SH3 domain-binding glutamic acid-rich-like protein 2 is a small protein with a thioredoxin-like fold, and its bovine form is our target. The site of interest is a patch of loops and neighbouring helices, where a short loop bearing a phenylalanine lies near a longer, proline-rich one.

The target's sequence: MVIRVFLASSSGFVAIKKKQQDVVRFLEANKIEFEEVDITMSEEQRQWMYKNIPPEKKPAQGNPLPPQIFNDDQYCGDYDSFFESKESNTVFSFLGLKSQLASKAES

The starting binder, a nanobody of 117 residues: EVQLVESGGGLVQPGGSLTLSCAASGFTFSSYDMAWYRQAPGKKRELVAFILVGGLTFYMDSVKGRFTISRDNAKNSVYLQMNSLRAEDTAVYYCAAIRAGDTLASWGQGTLVTVSS

Predicted structure:
């Protein structure tokens, strides 16, 4: 099980860069194993991300703003969801580290 | 050397449509993300929409569902299709080319869009 952070590291847009950095630095600070997936480097990974975000979470137009966070193949959320989980002290549940890992480990 | 030339602005009624164009030269257009910004009189310049090298598009909430950004690398051009225009869309529109650590924009000429009845 690996947390995956889909991001656009080549983008110079400050608002996106800061949000992506906030997520990555949080995971690093908490020693959570993760990988960065740069959606500008692979159309396959970009298409996978888009297909695997629940339809109700997709924007009405354009693409979902990075960062987008997954635990393996399961969607966790976007930056706003991540931020809310930090504010409510539920970030590990948001990442599925307890409930999803416990479920897989018991099977 | 680097040039970004906006065009297509004009006077349009609320609910109307316009297509803006930005012609680029003097740099490798296909290696840059492209963006449209706008600046209303007396206000700060704000991001409107952007399109990545790979073709992914993103929009600010104020224009989602109404504006569409596209690019044509063969013509070194980026476009902004504006539909359902509102008075608050009145501004000078600018394009910019963006790559990590590098932003190319003139910020001088732009193309004026006026939405008025």
């Amino acid at each position: 099980m690996v947390i995956r952070v889909f991001l656009a590291s080549s983008s110079g847009f400050v608002a996106i860069k800061k949000k992506q950095q906030d997520v990555v630095r949080f995971l690093e600070a908490n020693k959570i194993e993760f990988e960065e997936v740069d959606i500008t480097m692979s159309e396959e990974q970009r298409q996978w991300m888009y297909k695997n975000i629940p339809p109700e979470k997709k924007p009405a137009q354009g693409n979902p703003l990075p960062p987008q966070i997954f635990n393996d193949d399961q969607y966790c959320g976007d930056y706003d969801s991540f931020f809310e989980s930090k504010e409510s002290n539920t970030v590990f549940s948001f990442l599925g580290l307890k409930s999803q890992l416990a479920s897989k480990a018991e099977s | 050397e680097v040039q970004l030339v906006e065009s297509g602005g004009g006077l349009v009624q609320p609910g109307g449509s316009l297509t803006l164009s930005c012609a680029a030269s003097g740099f490798t257009f296909s290696s840059y993300d492209m963006a449209w910004y706008r600046q209303a009189p007396g206000k700060k310049r704000e991001l409107v929409a952007f399109i990545l090298v790979g073709g992914l598009t993103f929009y600010m909430d104020s224009v989602k569902g109404r504006f569409t950004i596209s690019r044509d690398n063969a013509k070194n051009s980026v476009y902004l299709q504006m539909n359902s225009l509102r008075a608050e869309d009145t501004a000078v529109y600018y394009c910019a080319a963006i790559r990590a650590g590098d932003t190319l924009a003139s910020w001088g000429q732009g193309t004026l869009v006026t939405v008025s009845s």

Every structure and every effect on binding here is a computed estimate, presumably sensible but never measured. Residues are numbered sequentially along each chain, with no antibody scheme. Each mutant is built from and compared with the template, the best design so far. The first template is the starting nanobody, which has no reliable placement on the target.

With glutamate in place of Ala105, in its third binding loop (CDR3), the binder is expected to bind about as tightly as before. The swap adds a negative charge, but neither version settles into a pose whose contacts can be trusted. The template stays.

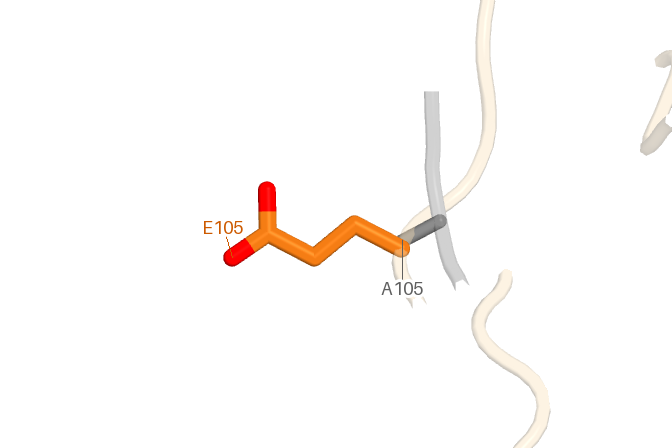
Glutamate in place of Ala105, with the old binder overlaid on the new pose; old side chains are gray, new ones orange and target residues blue, though none is near enough to draw here. These views use one predicted model apiece and draw its polar contacts as dashes; the description keeps to bonds found in a majority of the models.

Within the binder's CDR2, leucine in place of Phe58 decreases predicted affinity. A flat aromatic ring becomes a smaller, branched group, but with both placements uncertain, no contact explains the loss.

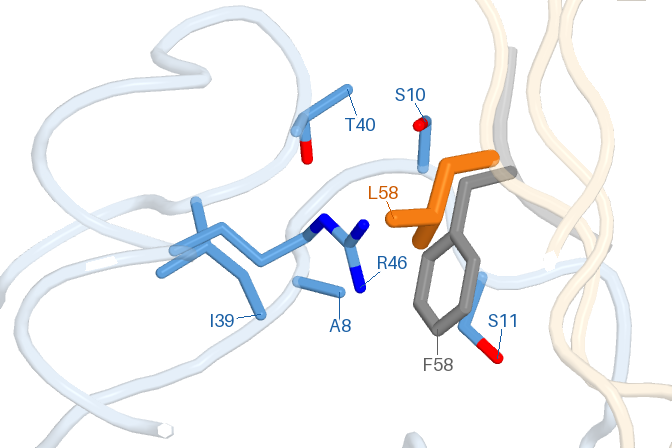
Leucine in place of Phe58 near target Ser11, Ile39 and Arg46, with the old binder overlaid on the new pose.

The mutant bearing histidine in place of Leu56 is predicted to engage the target less tightly than the template does. This makes CDR2 more polar, though again there is no dependable pose to interpret.

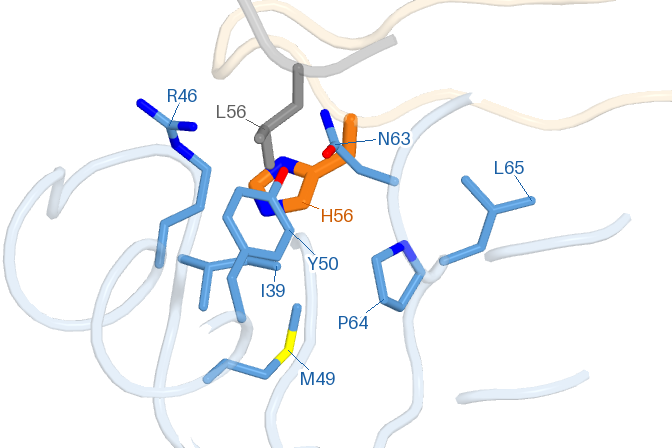
Histidine in place of Leu56, near target Ile39, Arg46 and Asn63.

Applied together, leucine in place of Phe58 and glutamate in place of Ala105 disfavor modelled binding. The pose remains unresolved, and the result echoes that of the leucine alone. The starting design remains the template.

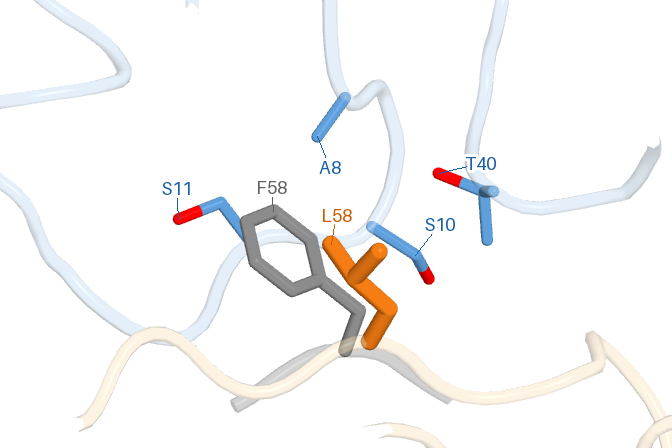
Leucine in place of Phe58 near target Ser10, Ser11 and Thr40, with the old binder overlaid on the new pose.

With valine in place of Ile98 and glutamate in place of Ala105, the binder is expected to bind more tightly. A definite pose appears, in which Val98 rests against the target's Gly12 and Phe13 while Glu105 finds no lasting partner. Since the glutamate alone changed little, the shorter side chain at 98 seems to make the difference in this setting. Both swaps enter the template.

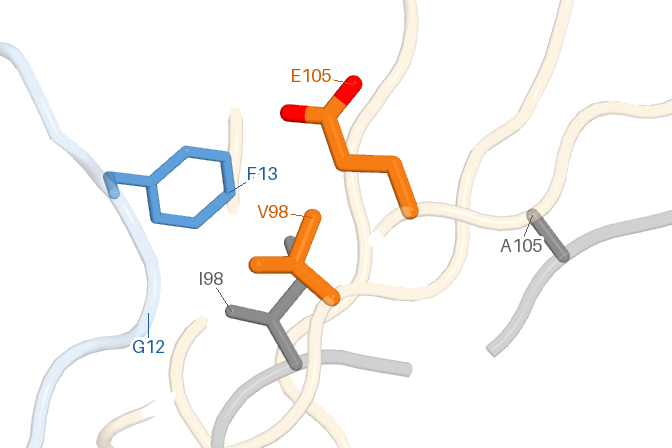
Valine in place of Ile98 and glutamate in place of Ala105, with target Gly12 and Phe13.

Within CDR3, putting isoleucine in place of Val98, glutamate in place of Asp102, tyrosine in place of Leu104 and proline in place of Glu105 leaves predicted affinity about the same. Ile98 covers target Gly12 and Phe13 as valine did, so either can evidently serve, given suitable neighbours. The other new side chains make no steady contact. The binder gains packing against target Met41 and Ser10, but its Gly101 loses a backbone hydrogen bond to that serine. The template stays.

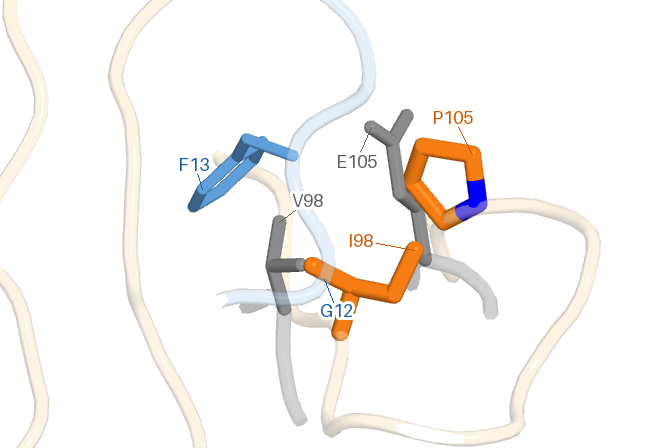
Isoleucine in place of Val98 and proline in place of Glu105, with target Gly12 and Phe13.

The mutant bearing asparagine in place of Asp33 and glutamate in place of Asp102 is predicted to engage the target far less tightly. In the template, Asp33 of CDR1 lies against target Phe13, and Asp102 grazes target Gly12. Both swaps look mild, one removing a charge and the other lengthening a side chain, yet the binder can no longer be placed reliably. The contacts do not say why.

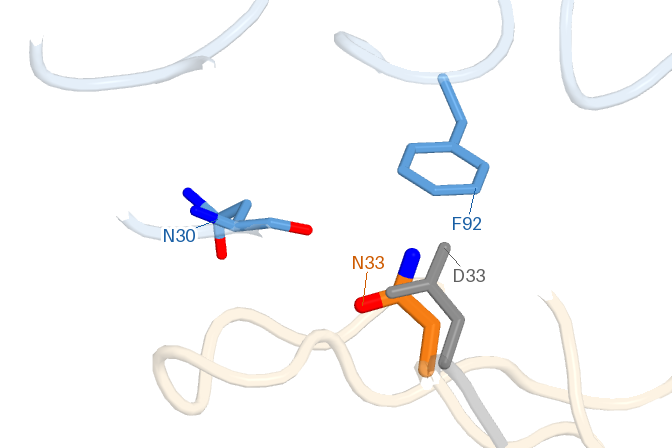
Asparagine in place of Asp33 near target Asn30 and Phe92, with the old binder overlaid on the new pose.

Applied to the template, arginine in place of Thr57 is roughly neutral for computed binding. This CDR2 position hydrogen-bonds to target Asn63 through its backbone, which either residue can supply. Elsewhere the binder picks up contacts with target Ser11, Thr40 and Arg46, while its Gly101 lets go of target Ser10. The template is unchanged.

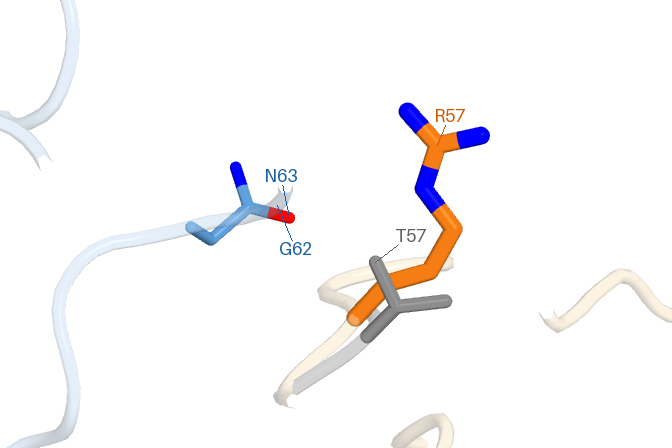
Arginine in place of Thr57, beside target Gly62 and Asn63.

With asparagine in place of Ser31, asparagine in place of Asp33, aspartate in place of Leu52 and glutamate in place of Leu104, the binder is expected to bind far more tightly. Asn33 still lies against target Phe13 and now hydrogen-bonds to the backbone of target Ser11; its amide can donate such a bond, which a charged aspartate cannot. Position 52 gives up a faint touch on target Ser11 and Thr40, and positions 31 and 104 have no lasting contact before or after. In the binder's framework, Tyr37 now meets target Ala15, and Leu47 meets target Ile16 and Leu65, although Gly101 loses its bond to target Ser10.

Asn33 has now appeared in both a large loss and a large gain, so its company seems to matter. Perhaps moving the negative charge from 33 to 52 suits the site better than simply deleting it, but no swap is isolated. All four join the template.

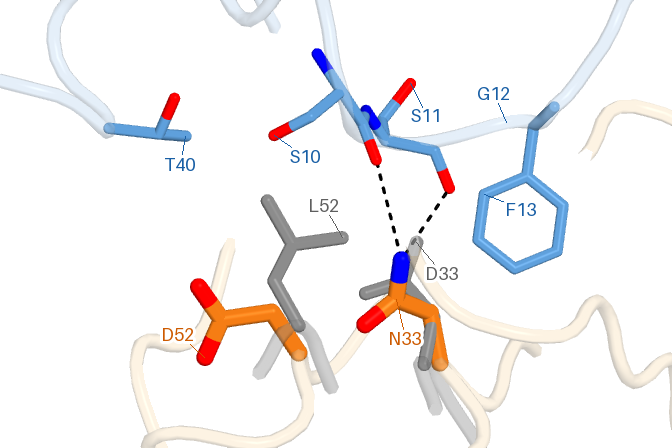
Asparagine in place of Asp33 and aspartate in place of Leu52, with target Ser10 through Phe13 and Thr40.

Within CDR2, valine in place of Phe50 and aspartate in place of Tyr59 sharply decrease predicted affinity. The phenylalanine spans target Ser11, Phe13, Ile16 and Leu65, whereas the smaller valine reaches only Phe13. Asp59 keeps the tyrosine's backbone bonds to target Asn63 and Leu65, but the binder's Lys64 loses its hold on target Glu56 through Lys58. A few contacts form elsewhere. Lost hydrophobic cover is a plausible cause, though either swap could contribute.

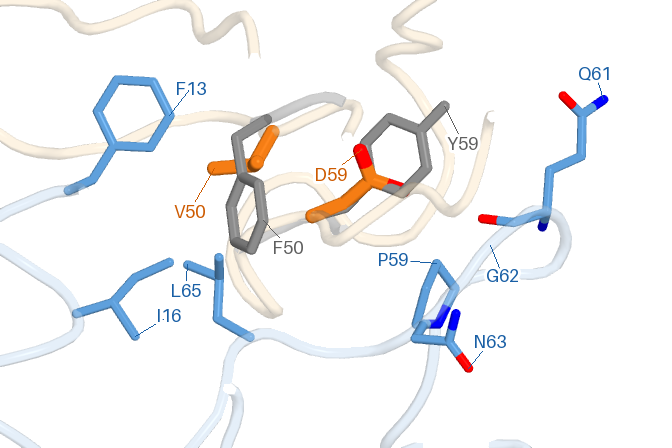
Aspartate in place of Tyr59 and valine in place of Phe50, with target Phe13, Ile16, Pro59 and Leu65.

The mutant bearing tyrosine in place of Val98 and histidine in place of Asp102 is modelled as engaging far less tightly than the template. Compact Val98 fits against target Gly12 and Phe13, with Asp102 brushing the glycine, while the mutant has no settled pose. A bulky ring may crowd that loop, but the histidine cannot be ruled out.

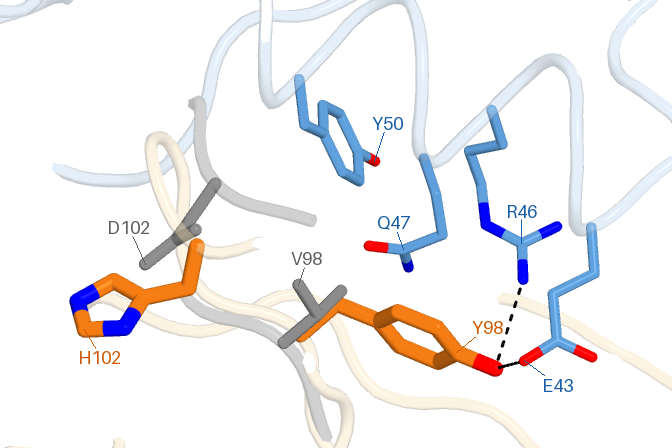
Tyrosine in place of Val98 and histidine in place of Asp102 near target Glu43, Arg46 and Tyr50, with the old binder overlaid on the new pose.

Applied to the current template, arginine in place of Thr57 slightly favors predicted binding. The backbone bonds to target Asn63 persist, and the binder's Lys64 stops touching target Lys57, so the contacts do not explain the gain. The same swap was neutral earlier, which suggests a small effect that depends on context. Arg57 is carried forward.

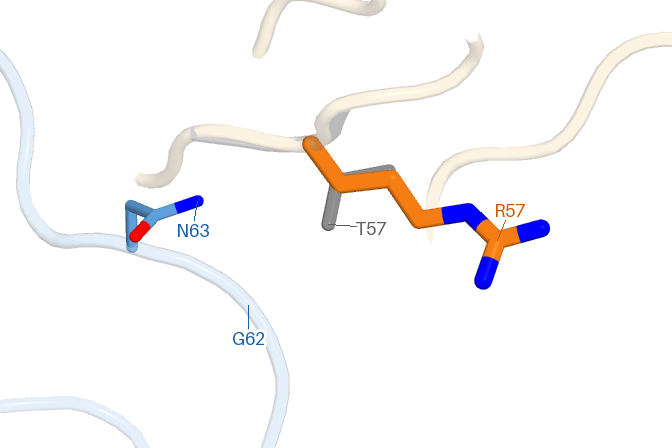
Arginine in place of Thr57, with target Gly62 and Asn63.

With aspartate in place of Asn33, threonine in place of Arg57, glutamate in place of Asp102 and proline in place of Glu105, the binder is expected to bind far less tightly. By now the template's Asn33 hydrogen-bonds to the backbone of target Ser10 and Ser11, and its Glu105 touches target Phe13 and bonds to the backbone of target Val14. Removing these polar anchors may be why the pose becomes uncertain, though the four swaps cannot be separated.

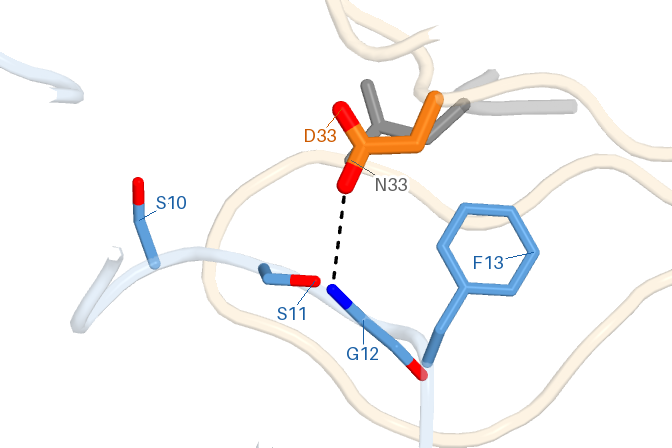
Aspartate in place of Asn33, with target Ser10 through Phe13.

Within the binder, leucine in place of Asn33, threonine in place of Arg57, valine in place of Tyr59 and leucine in place of Ala96 greatly decrease computed affinity. No trustworthy pose remains. A leucine side chain cannot make Asn33's hydrogen bonds, and position 96, where alanine just grazes target Phe13, may lack room for more bulk. Valine also offers target Pro59 less surface than tyrosine did.

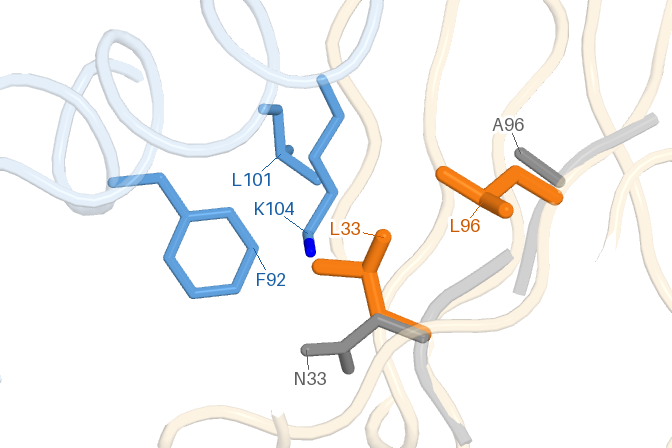
Leucine in place of both Asn33 and Ala96 near target Phe92, Leu101 and Lys104, with the old binder overlaid on the new pose.

The mutant bearing aspartate in place of both Gly54 and Gly55, threonine in place of Arg57 and lysine in place of Arg99 is predicted to engage less tightly. Of these positions only 57 steadily touches the target, and its backbone bonds survive. The binder's Tyr37 slips off target Phe13, while its Lys64 and Glu105 gain contacts. Giving up Arg57 may cost a little, and the glycines may help CDR2 turn, but the contacts leave the cause open.

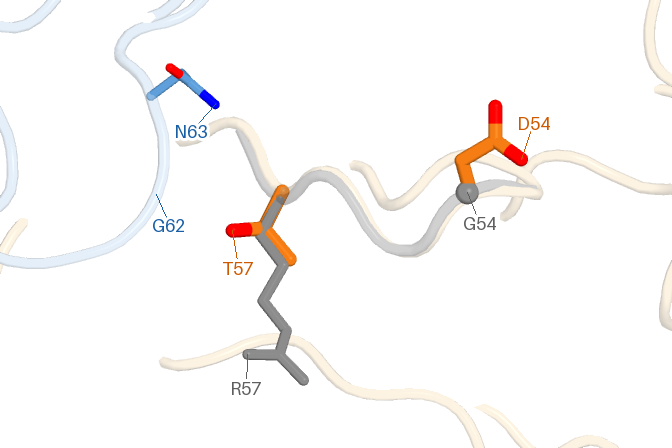
Threonine in place of Arg57 and aspartate in place of Gly54, with target Gly62 and Asn63.

Applied to the template, serine in place of Asn33 and leucine in place of Tyr59 strongly disfavor modelled binding. Ser33 still touches target Phe13 but loses the bonds to target Ser10 and Ser11, perhaps because it is too short. Leu59 retains the tyrosine's contacts. Like charges also draw together, binder Lys44 near target Lys18 and binder Asp61 near target Asp78, so repulsion may add to the cost.

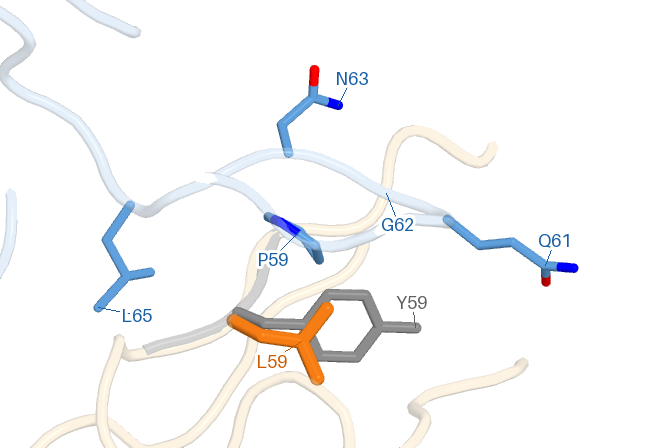
Leucine in place of Tyr59, with target Pro59, Asn63 and Leu65.

With leucine in place of Asn33, methionine in place of Phe50, isoleucine in place of Tyr59 and alanine in place of Val98, the binder is expected to bind far less tightly. Its placement becomes unreliable. The template's Asn33, Phe50 and Val98 all surround target Phe13, so losing an amide, a rigid ring and some bulk at once plausibly dismantles that pocket.

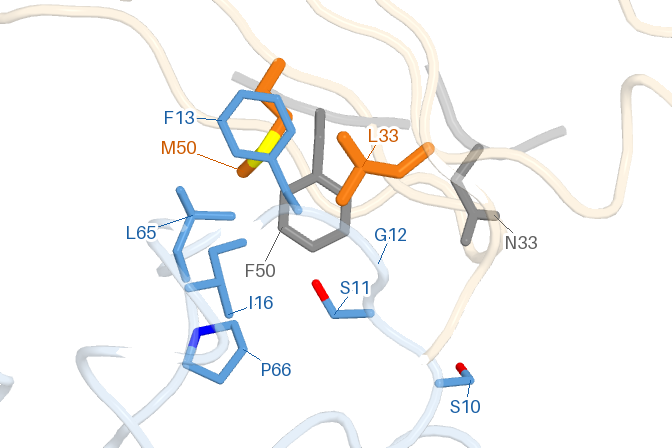
Methionine in place of Phe50 and leucine in place of Asn33, with target Ser11, Phe13, Ile16 and Leu65.

Within the binder, leucine in place of Asp52, aspartate in place of Gly54, lysine in place of Arg99 and glutamate in place of Asp102 steeply decrease predicted affinity. Asp52 only skims target Thr40, whereas Leu52 presses on target Ser11. Some contacts appear elsewhere, but the binder's Phe50 loses that serine, and both it and binder Leu47 leave target Leu65. The new packing may come at the expense of a better central fit.

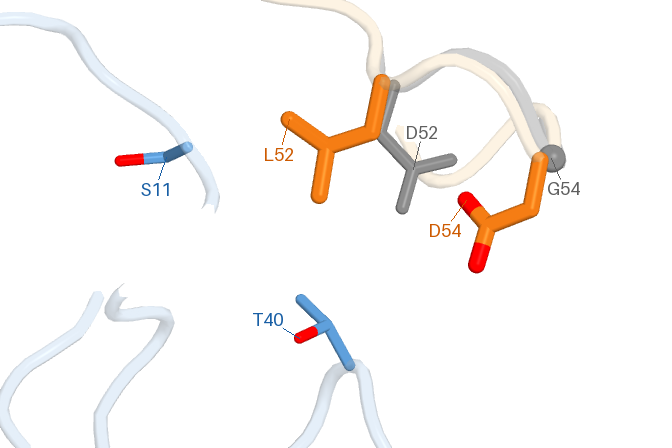
Leucine in place of Asp52 and aspartate in place of Gly54, with target Ser11 and Thr40.

The best design overall is the template carrying Asn31, Asn33, Asp52, Arg57, Val98, Glu104 and Glu105. It is predicted to bind far better than the starting nanobody, with a confidently modelled interface.

Its sequence: EVQLVESGGGLVQPGGSLTLSCAASGFTFSNYNMAWYRQAPGKKRELVAFIDVGGLRFYMDSVKGRFTISRDNAKNSVYLQMNSLRAEDTAVYYCAAVRAGDTEESWGQGTLVTVSS

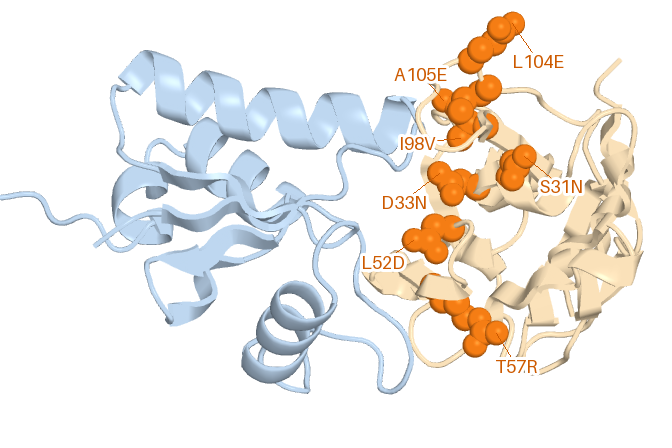
The whole final complex, with the target pale blue, the binder pale orange and the side chains that differ from the start as orange spheres.

The predictions favor a binder that encloses the target's Phe13, using its own Asn33, Ala35, Tyr37, Phe50, Val98 and Glu105. They point to an amide at 33 for the backbone of target Ser10 and Ser11, an aromatic ring at 50 that reaches across to target Leu65, and a modest branched side chain at 98. Along the target's proline-rich loop, binder positions 57 and 59 supply backbone hydrogen bonds, supported by packing from the binder's Leu47, Phe58, Met60 and Lys64. Arginine has at most a slight edge at 57, and leucine is preferred to histidine at 56, which lies against target Arg46.

The predictions argue against trading away the binder's rings at 50, 58 and 59, putting large side chains at 96 or 98, or making the CDR2 glycines acidic. They also favor keeping Asn33 and Asp52 together. Most of these lessons come from mutants with several swaps, so they are best read as preferences for combinations of residues.